Biochemist: How does a small protein grip a surface that mixes exposed strand backbone, aromatic rings and positively charged side chains? That is the problem posed by a transposase-like zinc-binding domain-containing protein from uncultured Sneathia sp.

The target's sequence is: MEEKAIDKYLALNKEDQKSIYDNMLEEYVKKVRVCFFCKSRKIKKNGKQYNIQRFICLKCSKTFAVSTLPPQNKLKKYISLYIKEYDIKKISDILNVSPKQQFQWRTKFIDEINKIYEN

The starting minibinder, 66 residues long, is: MSVTLNKKQAEKLIKKAIKYAESVDLGGMPIYIPGDPNDDHVQLTFEFDEKYEKAFEKIIDYIKKQ

Computed backbone of the complex, before any changes:
């Protein structure tokens, strides 16, 4: 029988739980870090503008900045509801978060938990 | 949605957009600044659900009147 990822998460100490959240946040941000012009992921940091990270595209040589509006409250709330075993519809009603976004967060959450247990 | 503003207005829009996103618990939508940082005017491009478009238009209008 497969042990539920939630039980694995709850058994972790606070530092590991925070690490999972931090990695989920970073992975979420990486989705938008592509060249605005050619969509290449081969971009390099190139200073800041208005405290938003600027990049230079190594493929097309154009520069741009990109950031996300902060998702911090919804991501934390999602984790708290998921570990209480709320289903997708209930979480959608509470947080106004699409099922697609929930699947992406759930997949990453489980992956990060499993990484901690894989040694 | 895209808007072109001077540097002072663009900084204000970014700050107000962050505050608005927090008030409606909106997150994860990208903000792009595709132009040269030395330009006098700044293009801002947002990717968000269309139901937020009217609210952002009001914020932009307010900033332009200042």
């Amino acid at each position: 029988m497969e042990e539920k990822a939630i039980d694995k998460y709850l058994a972790l100490n606070k530092e590991d739980q925070k690490s999972i959240y931090d990695n989920m946040l970073e992975e979420y941000v990486k989705k938008v870090r592509v060249c605005f012009f050619c969509k290449s992921r081969k971009i390099k940091k190139n200073g800041k503008q208005y405290n938003i990270q600027r990049f230079i595209c190594l493929k097309c040589s154009k520069t741009f900045a990109v950031s996300t509006l902060p998702p911090q409250n919804k991501l934390k709330k999602y984790i708290s509801l998921y570990i209480k075993e709320y289903d997708i519809k209930k979480i959608s009603d509470i947080l106004n978060v699409s099922p697609k976004q929930q699947f992406q967060w759930r997949t990453k959450f489980i992956d990060e938990i499993n990484k901690i247990y894989e040694n | 949605m895209s808007v072109t503003l001077n540097k002072k207005q663009a900084e204000k829009l970014i700050k107000k957009a962050i505050k608005y996103a927090e008030s409606v618990d909106l997150g994860g939508m990208p903000i792009y600044i595709p132009g040269d940082p030395n330009d006098d005017h700044v293009q801002l491009t947002f990717e968000f659900d269309e139901k937020y478009e009217k609210a952002f238009e009001k914020i932009i209008d307010y900033i332009k009147k200042q």

Structural biologist: Every structure and binding effect we discuss is computed, not measured. Each variant is compared with the parent sequence, meaning the best design so far.

Biochemist: What happens to binding when the binder carries Tyr32→Asp?

Structural biologist: Predicted binding deteriorates sharply. Tyr32, on the binder's second strand, lies against target Phe36 and Val66. With aspartate, no reliable pose emerges; a charge probably suits this hydrophobic patch poorly.

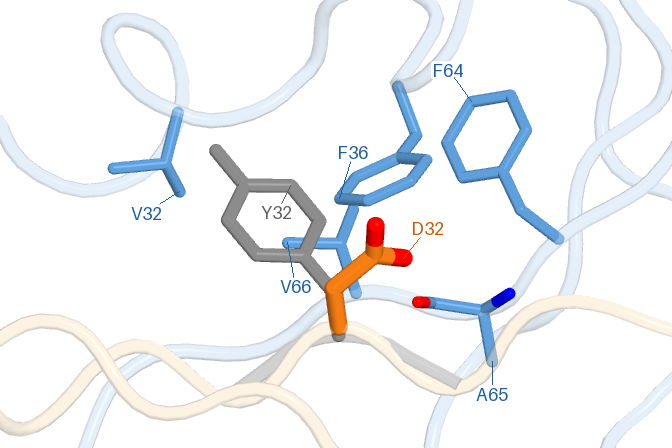
Tyr32→Asp overlaid on the parent's pose near target Phe36 and Val66, with the old side chain gray, the new orange and target residues blue. Here and below, any dashes link polar atoms that lie close in one sampled model; the discussion ignores those that don't recur across predictions.

Biochemist: Does Leu26→Met favour or disfavour binding?

Structural biologist: It favours predicted binding and is carried forward. This loop leucine grazes target Leu69, Pro70 and Lys74, and methionine only brushes Pro71, so the contacts leave the gain unexplained.

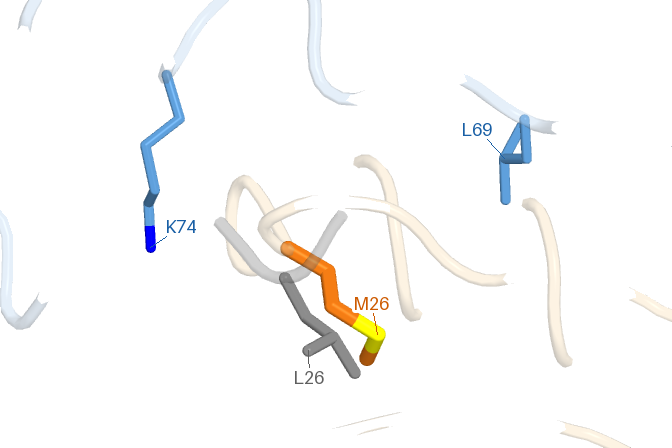
Leu26→Met beside target Leu69 and Lys74.

Biochemist: Is binding enhanced by Pro34→Asn?

Structural biologist: No, it is predicted to be greatly diminished. The strand's proline rests against target Phe36 and Phe37, whereas the variant cannot be placed with confidence. Those rings probably prefer a nonpolar neighbour.

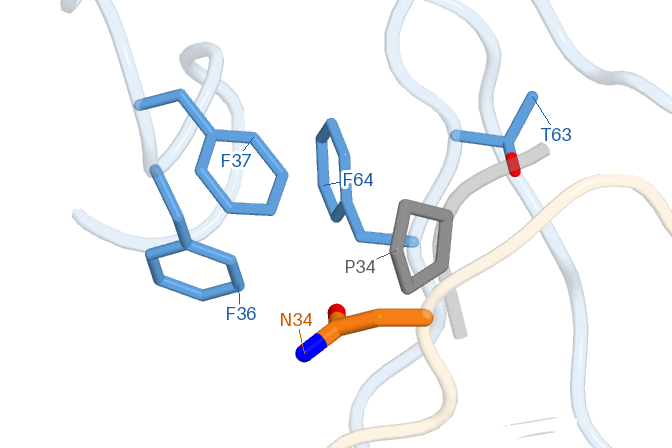
Pro34→Asn beside target Phe36 and Phe37.

Biochemist: How would Ile33→Arg change engagement with the target?

Structural biologist: It greatly weakens modelled engagement. Ile33 nestles against target Gln49, Tyr50 and Ala65, pairing backbones with Ala65. Arginine yields no dependable pose, perhaps being too long and polar for that niche.

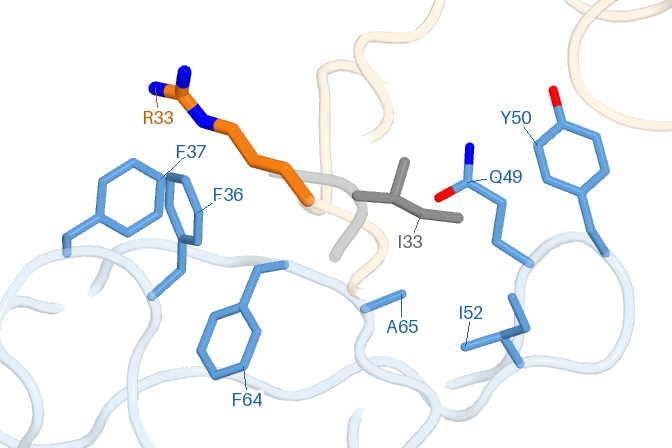
Ile33→Arg overlaid on the parent's pose near target Gln49, Tyr50 and Ala65.

Biochemist: Is Tyr32→Ser good or bad news for binding?

Structural biologist: Bad news, by prediction. Serine still meets target Phe36 but loses tyrosine's contact with Val66 and its hydrogen bond to the Val32 backbone. Its hydroxyl presumably cannot reach as far.

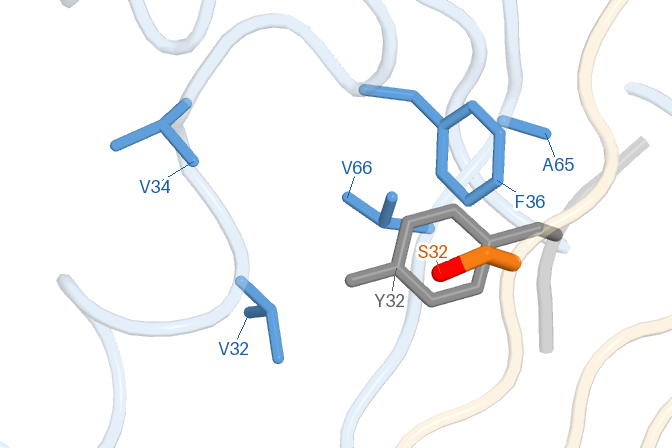
Tyr32→Ser beside target Val32, Phe36 and Val66.

Biochemist: What happens with Ile31→Ser?

Structural biologist: Computed binding falls steeply. Ile31 leans on target Ser67, and their backbones share a hydrogen bond. The variant has no trustworthy pose, suggesting that the branched hydrophobic side chain supports this strand pairing.

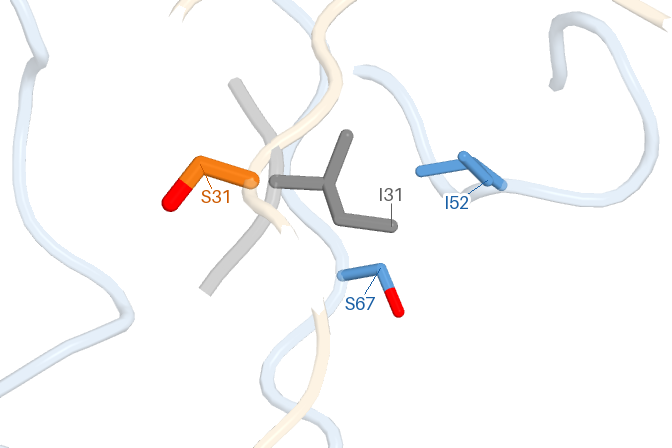
Ile31→Ser overlaid on the parent's pose near target Ile52 and Ser67.

Biochemist: Does Tyr32→Val favour or disfavour binding?

Structural biologist: It disfavours predicted binding. Valine keeps contact with target Phe36 and Val66, but its side chain cannot hydrogen-bond to target Val32. Elsewhere, contacts with target Val32, Lys74 and Asn96 drop away. Hydrophobicity alone seems insufficient here.

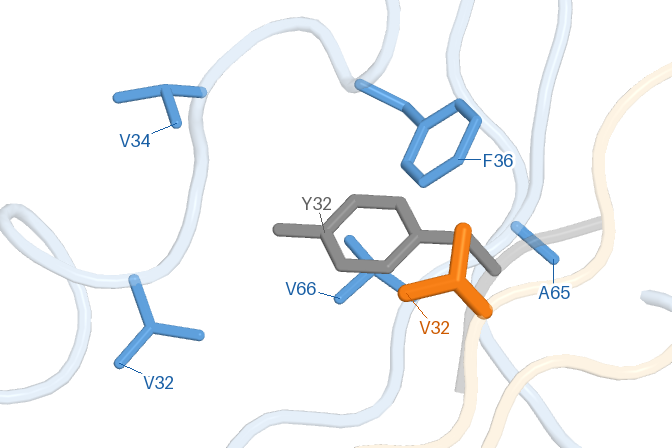
Tyr32→Val beside target Val32, Phe36 and Val66.

Biochemist: Is binding enhanced by Gly27→Leu?

Structural biologist: No, it is essentially unaltered in the prediction, so glycine stays. This loop glycine skims target Pro71 and Lys74, while leucine settles against Lys74, Gln101 and Trp105. Two losses may offset that: binder Asp25's salt bridge to target Lys77, and binder Lys51's hydrogen bond to target Asn96.

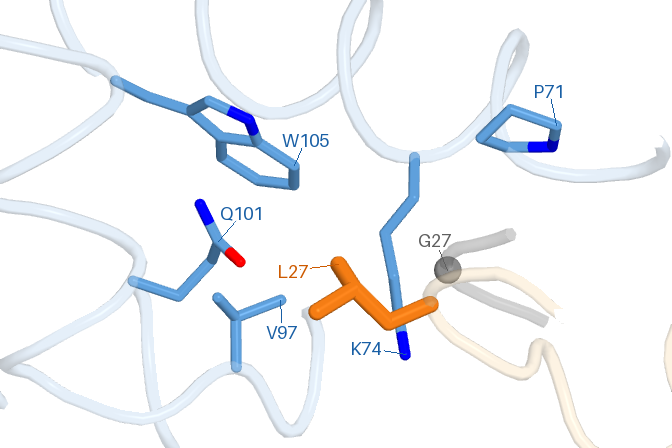
Gly27→Leu beside target Lys74, Gln101 and Trp105.

Biochemist: How would Ile33→Val together with Gly35→Asp change engagement?

Structural biologist: They weaken predicted engagement severely. In the parent sequence, Ile33 fits against target Gln49, Tyr50 and Ala65, while the loop backbone at binder Gly35 hydrogen-bonds to target Arg54 and Thr63. The variant's placement is uncertain, and neither mutation can be blamed alone.

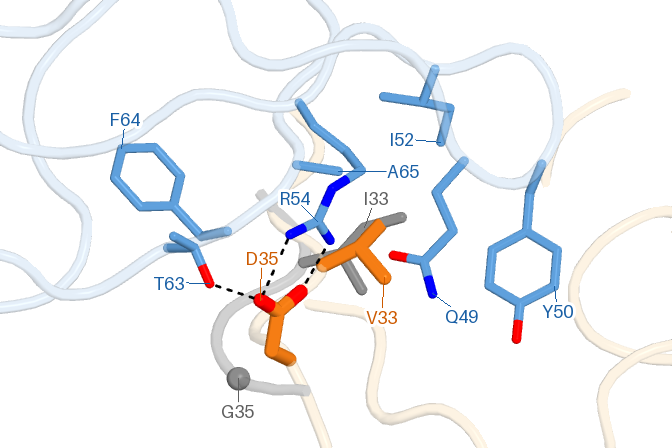
Ile33→Val and Gly35→Asp beside target Tyr50, Arg54, Thr63 and Ala65.

Biochemist: Is Ile18→Lys with Gly27→Glu good or bad news?

Structural biologist: Very good news for predicted binding, and both enter the parent sequence. Position 18, in the binder's first helix, touches target Leu69 either way. Where glycine made little contact, Glu27 lies against target Trp105 and Lys74, forming a salt bridge with the lysine. Charge pairing plausibly helps, although this variant does not separate the two mutations.

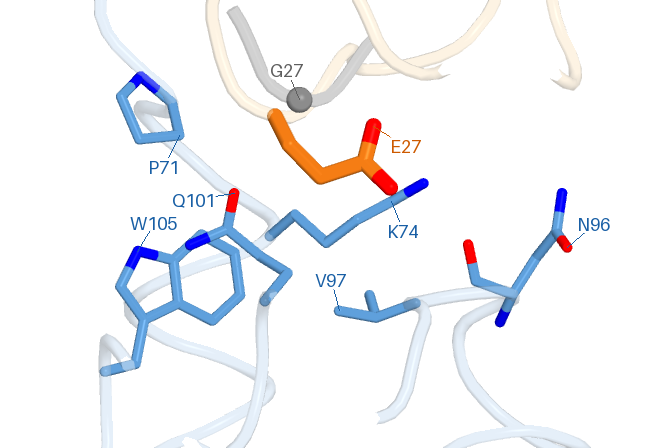
Gly27→Glu beside target Lys74 and Trp105.

Biochemist: What happens when the binder carries Lys51→Ile?

Structural biologist: Binding is expected to deteriorate. From the second helix, both residues touch target Asn96, but only lysine hydrogen-bonds to its backbone. That bond may outweigh the lysine's repulsion from nearby target Lys74, though other contacts shift too.

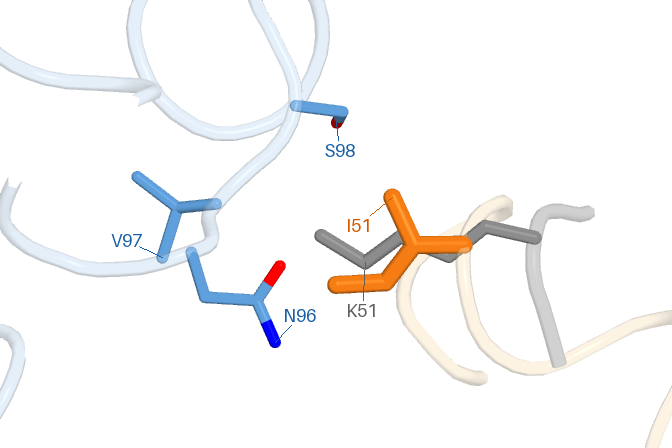
Lys51→Ile beside target Asn96, Val97 and Ser98.

Biochemist: Does Pro30→Ile favour or disfavour binding?

Structural biologist: It favours computed binding and is kept. Proline touches target Tyr28 and Val32, isoleucine only Val32, but the backbone of binder Met29 gains a hydrogen bond to target Thr68. Isoleucine may let the strand adopt a better geometry, despite some contacts lost elsewhere.

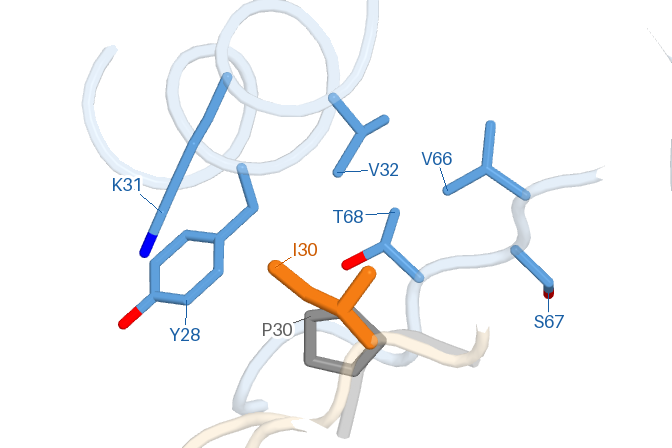
Pro30→Ile beside target Tyr28, Val32 and Thr68.

Biochemist: Is binding enhanced by Met29→Ser?

Structural biologist: No, predicted binding is much diminished. Serine preserves the packing and backbone pairing with target Leu69, but the bond to Thr68 disappears. Binder Asp25 and Lys51 also lose contacts, so methionine may help position the surrounding structure.

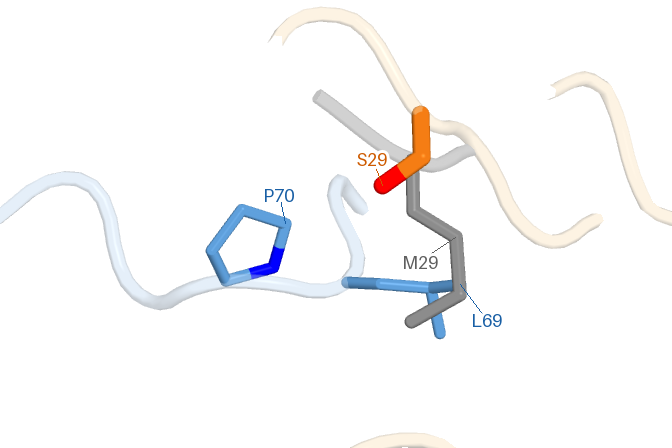
Met29→Ser near target Leu69 and Pro70, with the parent overlaid on the variant's pose.

Biochemist: How would Ile33→Asp change engagement?

Structural biologist: It weakens modelled engagement drastically. Aspartate retains the backbone bond to target Ala65 and gains a salt bridge with Arg54, but gives up the packing against Gln49, Tyr50 and Ala65. An ion pair apparently cannot replace that fit.

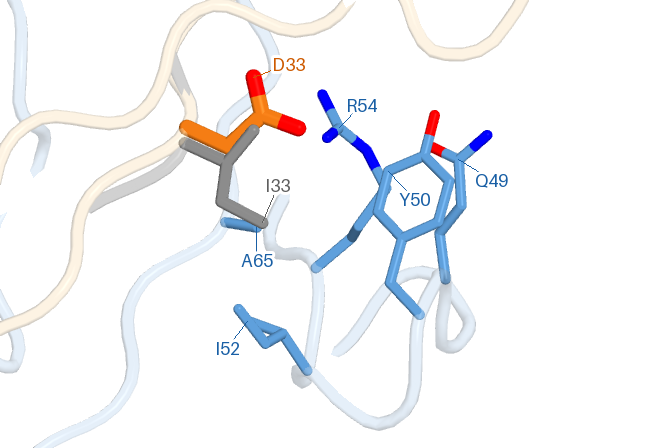
Ile33→Asp beside target Tyr50, Arg54 and Ala65.

Biochemist: Is Ala10→Tyr with Val24→Trp good or bad news?

Structural biologist: Very bad news, according to the prediction. Both sit in the first helix. Ala10 hardly reaches target Tyr50, whereas tyrosine contacts it and hydrogen-bonds to target Gln49. However, binder Lys7, Ile14 and Ile33 lose contacts with Tyr50. Position 24 only grazes target Lys74 either way. Added bulk may disturb the existing fit, but neither mutation is isolated.

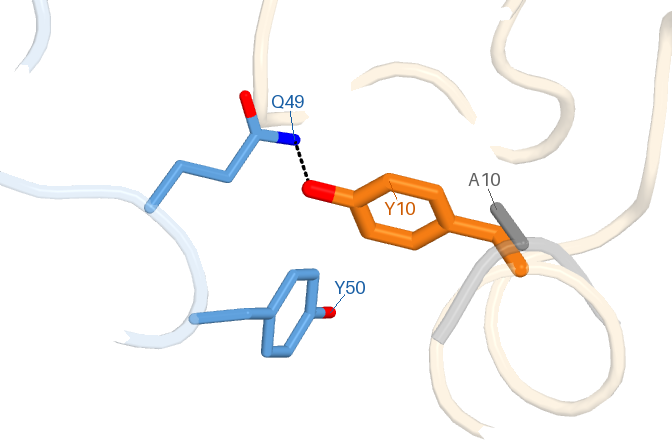
Ala10→Tyr beside target Gln49 and Tyr50.

Biochemist: What happens with Pro34→Leu?

Structural biologist: Predicted binding stays about level, and proline remains. Leucine keeps contact with target Phe36 but not Phe37, while binder Ile33 picks up target Ile52. Set beside asparagine, this suggests that nonpolar character matters more than proline's ring.

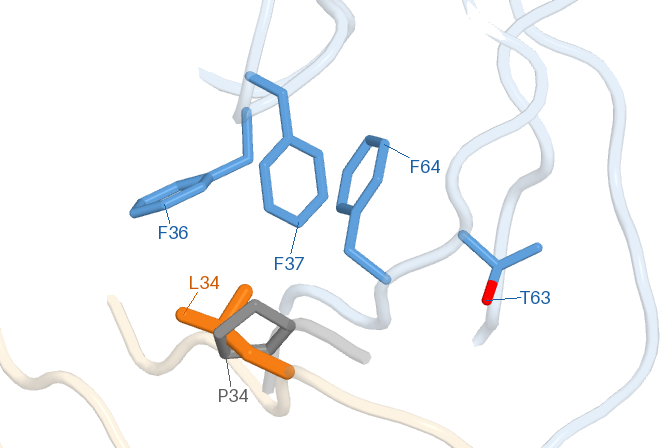
Pro34→Leu beside target Phe36 and Phe37.

Biochemist: Does Glu27→Lys favour or disfavour binding?

Structural biologist: It strongly disfavours predicted binding. Lysine touches target Gln101, abandoning the Lys74 salt bridge and the packing against Lys74 and Trp105. Binder Asp25 and Lys51 lose hydrogen bonds too. Repulsion from target Lys74 is a likely cause, consistent with neutral leucine being tolerated earlier.

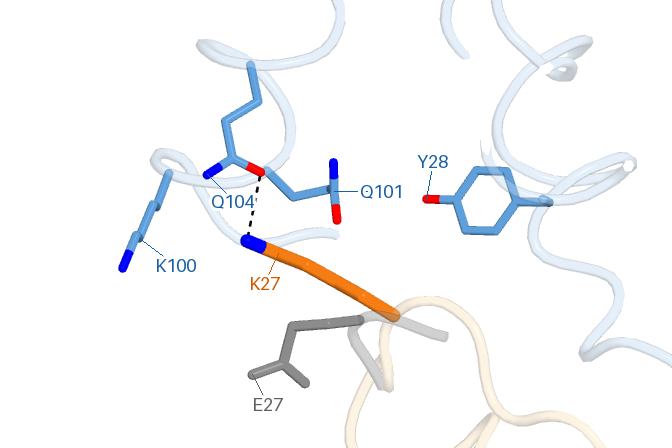
Glu27→Lys near target Lys100 and Gln101, with the parent overlaid on the variant's pose.

Biochemist: Which design comes out best overall?

Structural biologist: The one carrying Ile18→Lys, Leu26→Met, Gly27→Glu and Pro30→Ile. It is predicted to bind far better than the starting design, with a confidently modelled interface.

Its sequence is: MSVTLNKKQAEKLIKKAKKYAESVDMEGMIIYIPGDPNDDHVQLTFEFDEKYEKAFEKIIDYIKKQ

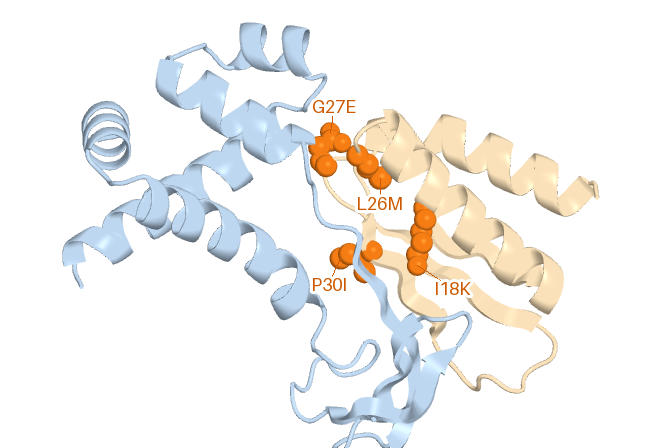
The final complex, with the target pale blue, the binder pale orange and side chains that differ from the start as orange spheres.

Biochemist: So what does this target want from a binder?

Structural biologist: The predictions favour an extended segment whose backbone at positions 29, 31, 33 and 35 pairs with target Leu69, Ser67, Ala65 and Thr63. Its side chains are best kept largely hydrophobic: methionine at 29, isoleucine at 30, 31 and 33, and proline or leucine at 34. At 32 they prefer tyrosine, which covers target Phe36 and Val66.

Around that strand, they favour glutamate at binder position 27, facing target Lys74 and Trp105, lysine at 51 to reach target Asn96, and a first helix resting against target Tyr50. They argue against small polar or charged replacements in the strand, a positive charge at 27, and new contacts gained at the expense of the existing packing around target Tyr50.